Researcher: The target is the BAH domain of human DNA (cytosine-5)-methyltransferase 1.

Target sequence: ETLEVGDCVSVIPDDSSKPLYLARVTALWEDSSNGQMFHAHWFCAGTDTVLGATSDPLELFLVDECEDMQLSYIHSKVKVIYKAPSENWAMEGGMDPESLLEGDDGKTYFYQLWYDQDYARFESPP

Starting minibinder: SKAMKAFMDNTREILRSLNYRLKLYFKKRGSKKSEKFIREKWKEKEPEVESFALKQYKKSMRKGETTKQAMRVVIKRAAKTRDEFIEELQ

Here is the predicted structure of the unmutated complex.
Amino acid sequence: ETLEVGDCVSVIPDDSSKPLYLARVTALWEDSSNGQMFHAHWFCAGTDTVLGATSDPLELFLVDECEDMQLSYIHSKVKVIYKAPSENWAMEGGMDPESLLEGDDGKTYFYQLWYDQDYARFESPP
Amino acid sequence: SKAMKAFMDNTREILRSLNYRLKLYFKKRGSKKSEKFIREKWKEKEPEVESFALKQYKKSMRKGETTKQAMRVVIKRAAKTRDEFIEELQ
């Protein structure tokens, strides 16, 4: 109900047995025909990458996909944290995935990499 | 050619990414196999995918398909090899 540009959200897929869709809200507006709307910049789940089952369920990837949606499709607000890549971030000085759940009922995700969907490439963000 | 080299380099990058993530996958699941063992076993499979990729590139170019179309097939093959590898080592 209090949603701001820059917030991240979840959306329940039509097939409720599938994982939630996750997006960053990049615009909010009102349309006389469609009501309250937002622009979703989607994250890509690891299961939708070449990683498949080897992916971390809390890890997301940046992709170039977006669309306009009605606010009513939002399931919940979520937290998405950027983790700068490092060789040993999880074990030596970075935050491991389990620590990201602190103060959140498993609704905290992270990203480190951009994913090129055409060539299955993982790249550092700019 | 430069295009073929870039295609094959991309394929090798996919395989390298999978190698890294497969090591993490088995570690998190409590596998008794060492990281070195997992890496070496995966490296045994890499030439099969690389050979497939080269054949697919040449096939696609003869058919007038784009490199994106060819890579899509290679990505599916790599994913299949990933799943077979997991099943074999679990």

Modeller: All structures and binding effects here are computed predictions, not measurements.

Researcher: Binder I14, on helix 1, rests against target V50 and A120. Does I14→V lose or gain affinity?

Modeller: It loses predicted affinity, so the starting sequence remains the working design. Valine reaches the same partners but, being one carbon smaller, probably fills the space less well. Binder K28 also loses its salt bridge to target D56.

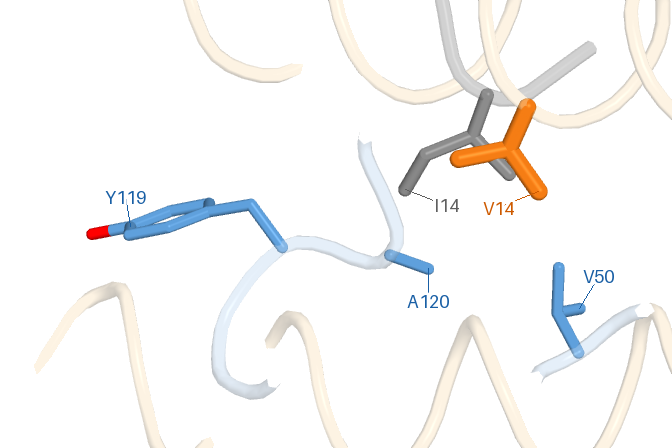
Binder I14→V beside target V50, Y119 and A120, with the old side chain gray, the new one orange and target residues blue. Here and below, any dashes link polar atoms that lie close in one sampled model; the discussion ignores those that don't recur across predictions.

Researcher: Binder Y20 and K23 make no lasting contact with the target. How do you rate Y20→D with K23→V?

Modeller: Slightly positive for predicted affinity, and this candidate becomes the working design. Neither new residue holds a contact, and binder I14 slips off target V50, so the contacts don't explain the gain. Neither mutation can be credited alone.

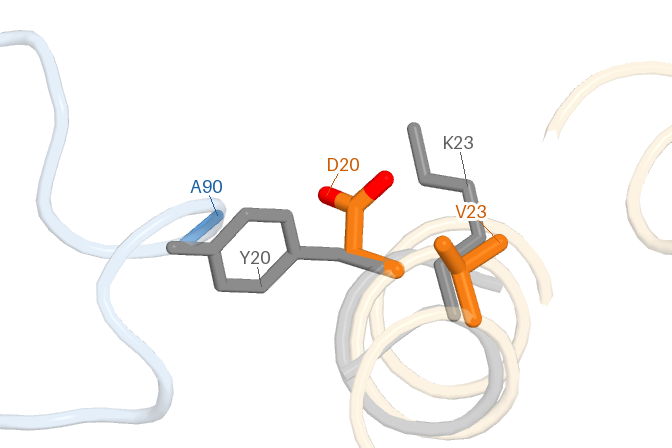
Binder Y20→D and K23→V, with target A90.

Researcher: On helix 3, binder T67 hydrogen-bonds to target Y119. What's the verdict on T67→L?

Modeller: No real change in modelled binding, so threonine stays. Leucine lacks the hydroxyl and only grazes that tyrosine. The bond may be dispensable, or new contacts from binder K27 and E35 to target M91 may compensate.

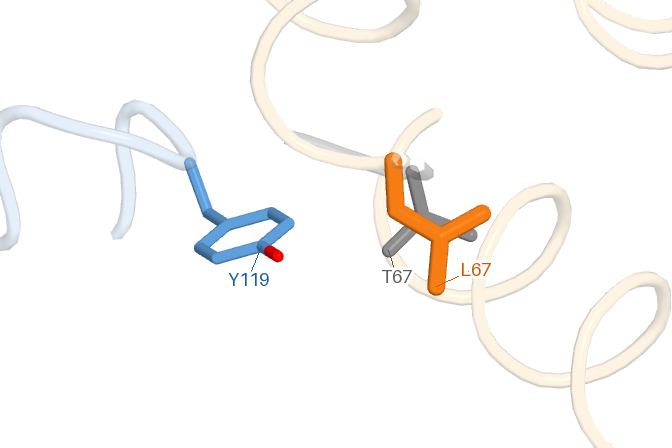
Binder T67→L beside target Y119.

Researcher: Binder R12 has no steady partner on the target. Is R12→K predicted to strengthen or weaken binding?

Modeller: Neither; predicted binding stays about the same, and arginine is kept. Lysine finds no partner either, and exchanging positive side chains outside the interface probably matters little.

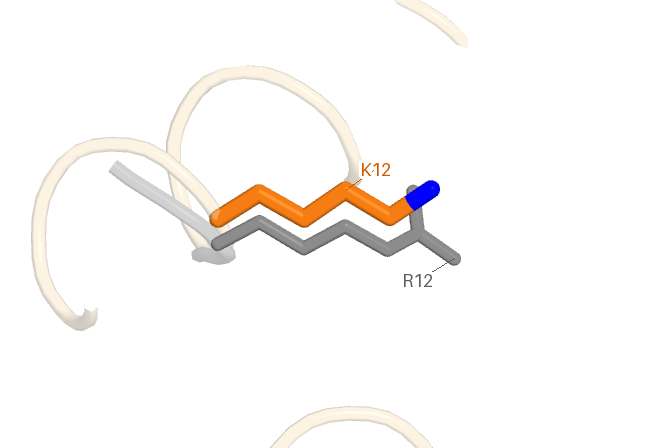
Binder R12→K, with no target residue near enough to draw.

Researcher: Binder L24 lies against target A90 and G93. Can L24→T out-bind the working design?

Modeller: No, it ties in the predictions, and leucine remains. The shorter, more polar threonine gives up both contacts, which suggests they contribute little.

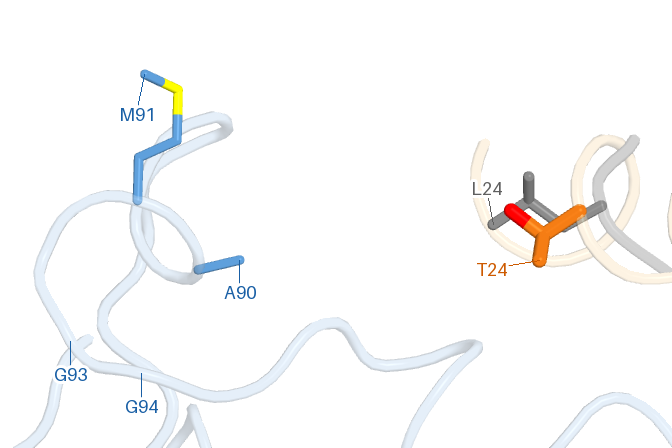
Binder L24→T near target A90, M91, G93 and G94.

Researcher: Binder N10 nestles against target Y119 and R121, hydrogen-bonding to the former's backbone and to the latter. Binder R82 bonds to the backbone of target V50 and touches L51 and T54. Does N10→Q with R82→H lose or gain affinity?

Modeller: It loses a great deal of predicted affinity and is set aside. No reliable binding arrangement emerges. Glutamine is longer than asparagine and histidine shorter than arginine, so both could miss their backbone partners, but their effects can't be separated.

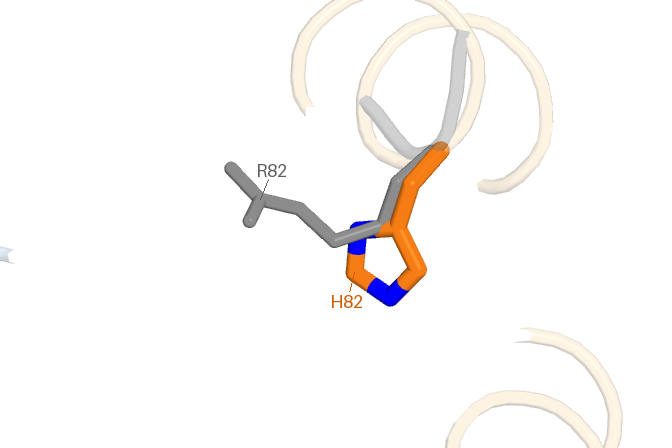
Binder R82→H, with the old binder overlaid on the new pose and no target residue near enough to draw.

Researcher: Binder R21 touches target L51 and W89 and forms a salt bridge with E59, while binder K28 pairs with target D56. How do you rate R21→F with K28→Y?

Modeller: Strongly negative for predicted affinity, so neither is kept. This candidate can't be placed on the target with confidence. Removing both positive charges opposite acidic residues is a plausible cause, though either mutation could dominate.

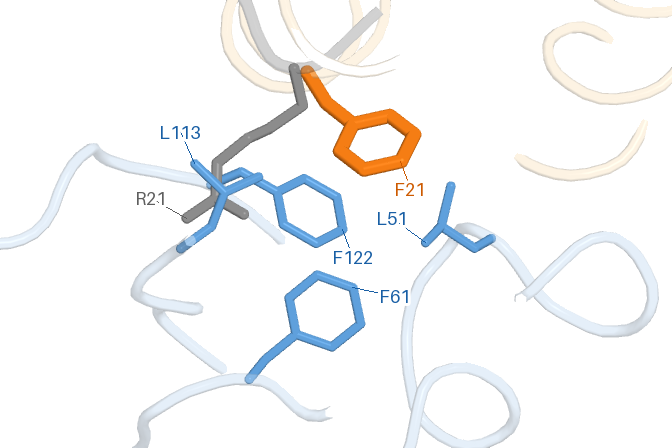
Binder R21→F, with the old binder overlaid on the new pose, near target L51, F61, L113 and F122.

Researcher: In the working design, binder I14 touches target A120. What's the verdict on I14→M?

Modeller: Unfavorable, with much weaker predicted binding, so isoleucine stays. Methionine reaches target V50 and A120, but binder N10 loses its hold on target Y119, including the backbone bond. Together with valine's result, this suggests that the site needs isoleucine's particular size and shape.

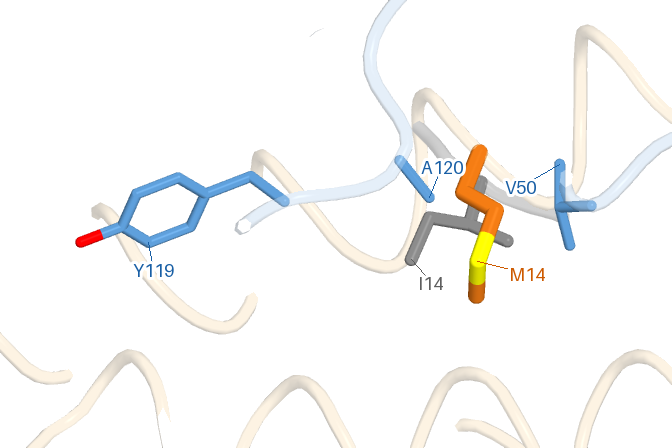
Binder I14→M beside target V50, Y119 and A120.

Researcher: Binder N10 hydrogen-bonds to target R121 and the Y119 backbone. Should N10→W strengthen or weaken binding?

Modeller: It is predicted to weaken it, and is dropped. Tryptophan leans on both residues but makes neither hydrogen bond. A large ring apparently can't replace a small, well-placed amide.

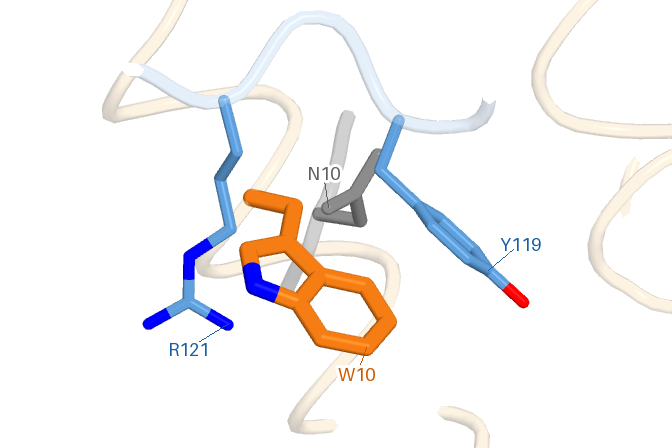
Binder N10→W beside target Y119 and R121.

Researcher: Binder R82 bonds to the target's V50 backbone and lies along L51 and T54. Can R82→L out-bind the working design?

Modeller: No, its computed binding falls short, and arginine remains. Leucine keeps only the contact with target T54. Its side chain cannot donate a hydrogen bond, which probably loosens the grip on this loop.

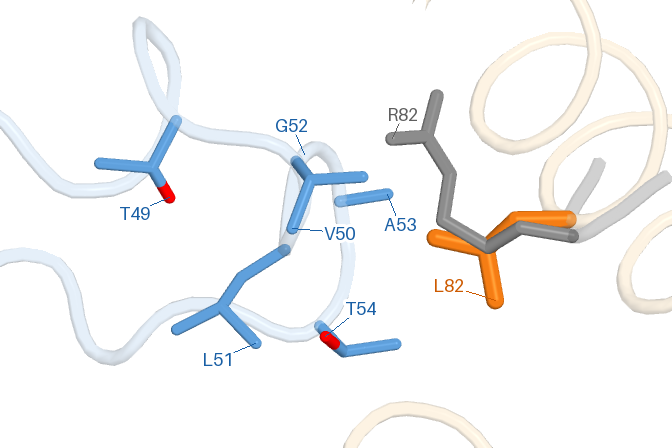
Binder R82→L beside the target loop from T49 to T54.

Researcher: Binder D20 has no persistent target contact. Does D20→K lose or gain affinity?

Modeller: Neither gain nor loss is predicted, so aspartate stays. Lysine also stays unpartnered, and the tolerated reversal suggests that charge matters little here.

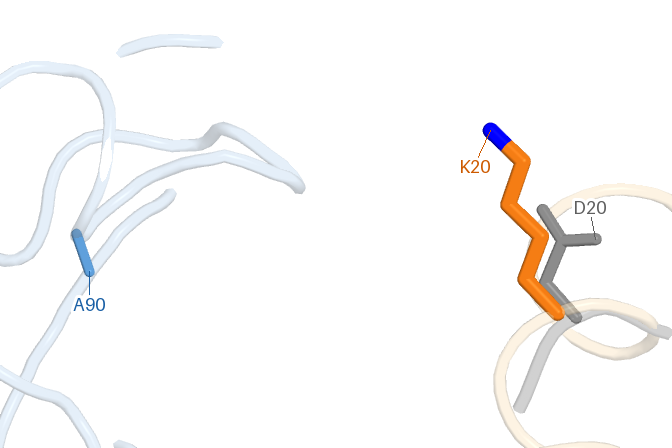
Binder D20→K near target A90.

Researcher: Binder L18 sits against target V50 and L51, and binder L22 against target T54. How do you rate L18→K with L22→Q?

Modeller: Strongly negative in the predictions, so both leucines stay. The binder has no dependable placement. Burying lysine's charge against nonpolar side chains would likely be costly, but the glutamine may contribute too.

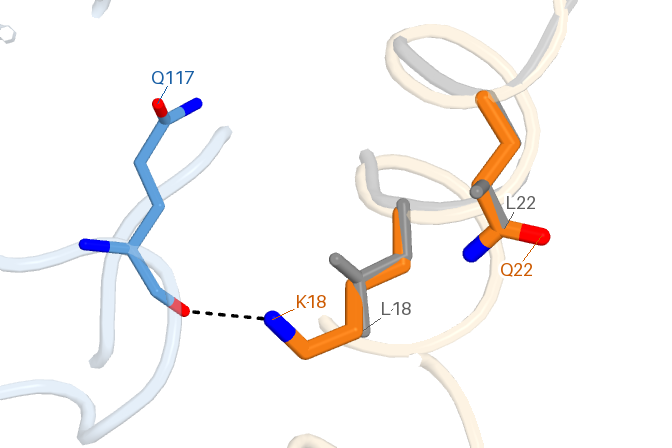
Binder L18→K and L22→Q, with the old binder overlaid on the new pose, near target Q117.

Researcher: Binder A78, on helix 3, makes no consistent contact with the target. What's the verdict on A78→I?

Modeller: Favorable, with stronger predicted binding, and it joins the working design. Isoleucine only brushes target V50, but binder I14 regains that residue and binder D20 meets target A90 and M91, while some other contacts fade. The added bulk may fill a gap or adjust how the helices sit, though so light a touch leaves the reason uncertain.

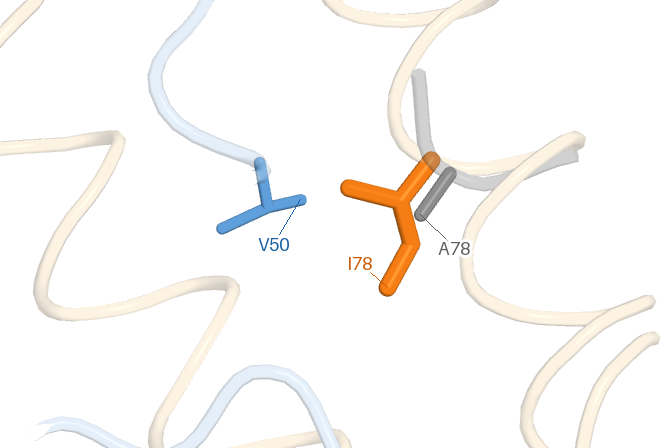
Binder A78→I beside target V50.

Researcher: Binder R82 still holds the target's V50 backbone and touches L51 and T54. Is R82→Y expected to strengthen or weaken binding?

Modeller: It is predicted to weaken it greatly, so arginine is retained. Tyrosine keeps the packing but hydrogen-bonds to target T54 instead, and binder R21 loses its salt bridge to target E59. As with leucine, the missing backbone bond is a likely cause.

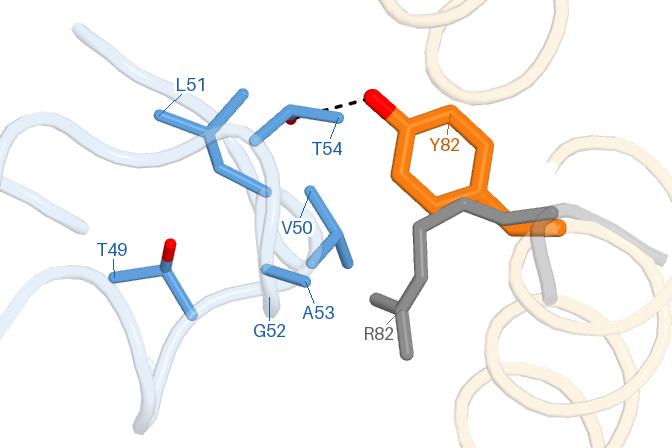
Binder R82→Y beside the target loop from T49 to T54.

Researcher: Binder K28 pairs with target D56. Binder K68 forms a salt bridge with target D118 and rests against it and Y119. Can K28→R with K68→Y out-bind the working design?

Modeller: No, it is predicted to fall far short, and both lysines stay. Arginine bonds to the target's T54 backbone, while tyrosine simply lies against target D118. Both salt bridges vanish, and binder D20 comes near the like-charged target E92. Poorer charge pairing probably contributes, but neither mutation can be singled out.

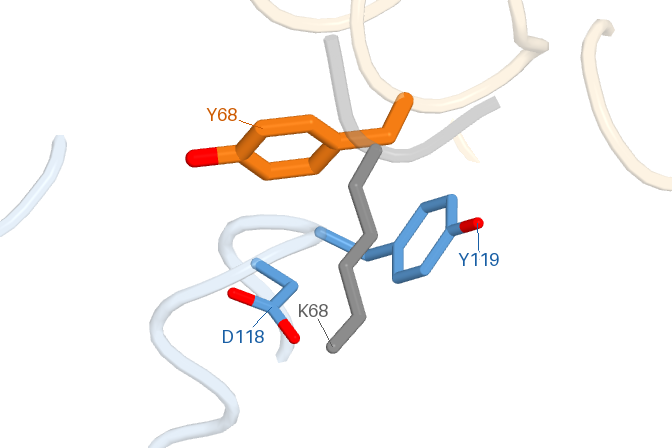
Binder K68→Y beside target D118 and Y119.

Researcher: Binder S17, on helix 1, just skims target W89 and A90. Does S17→I lose or gain affinity?

Modeller: It gains predicted affinity and enters the working design. Isoleucine settles against target W89 and F122, while binder R21 trades target W89 for T54. Those aromatic rings probably suit a branched hydrocarbon better than a small, polar serine.

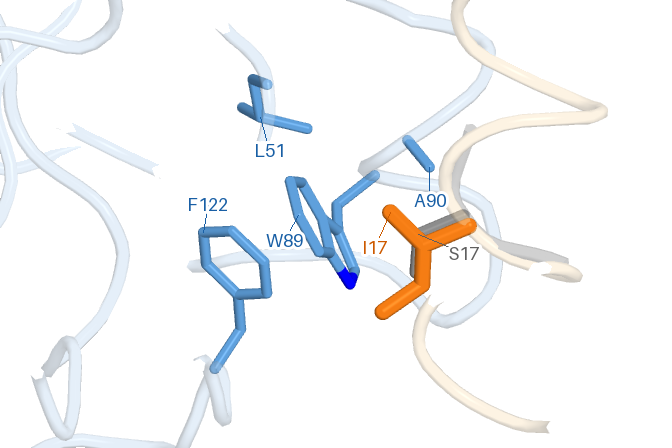
Binder S17→I among target L51, W89, A90 and F122.

Researcher: Binder D20 now rests against target A90 and M91. How do you rate D20→I?

Modeller: Most likely null for predicted affinity, so aspartate remains. Isoleucine touches the same pair, while binder L24 replaces binder V23 against target M91. As with lysine, the position seems tolerant of quite different chemistry.

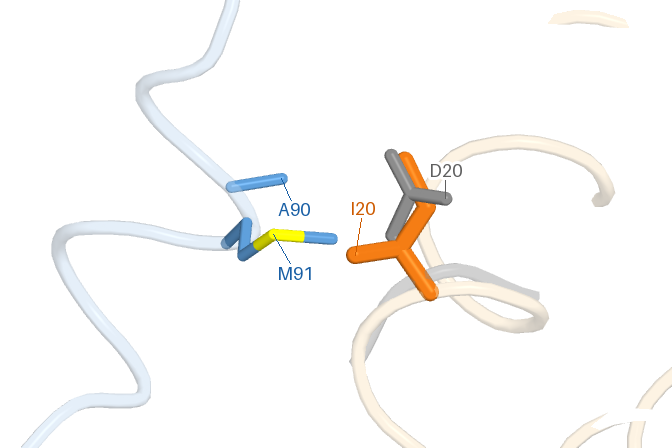
Binder D20→I beside target A90 and M91.

Researcher: Which candidate is best overall?

Modeller: The one carrying S17→I, Y20→D, K23→V and A78→I. It is predicted to bind far better than the start, with a confidently modelled interface.

Final sequence: SKAMKAFMDNTREILRILNDRLVLYFKKRGSKKSEKFIREKWKEKEPEVESFALKQYKKSMRKGETTKQAMRVVIKRIAKTRDEFIEELQ

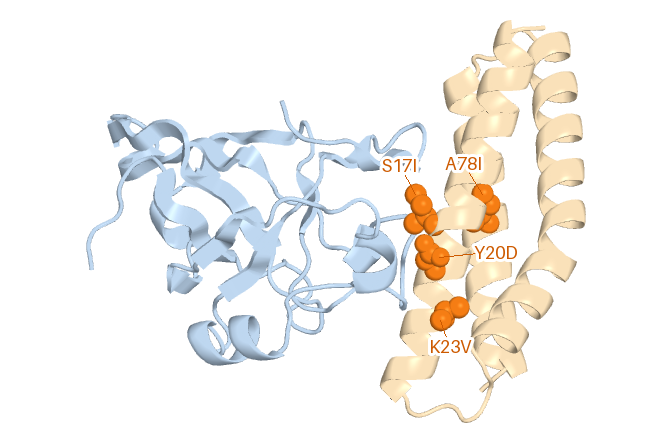
The final complex, with the target pale blue, the binder pale orange and its mutated side chains I17, D20, V23 and I78 as orange spheres.

Researcher: What does this target want from a binder?

Modeller: The predictions favor a closely fitted nonpolar core on helices 1 and 3. Binder I14 and L18 cover target V50, L51 and A120, and binder I17 meets target W89 and F122. Isoleucine also beats alanine at binder position 78. Binder M71 and I75 lie against target Y119, though no candidate varies them.

Around that core, they favor polar groups with suitable reach: binder N10 for target R121 and the Y119 backbone, and binder R82 for the target's V50 backbone. Positive binder residues R21, K28 and K68 pair with target E59, D56 and D118 respectively, although the evidence for these comes from paired mutations.

They disfavor valine or methionine at binder position 14, trading the backbone hydrogen bonds for packing, making binder L18 and L22 polar together, and putting aromatic rings in place of the salt bridges. Binder positions 12, 20, 24 and 67 tolerate the replacements tried, with little change in predicted binding.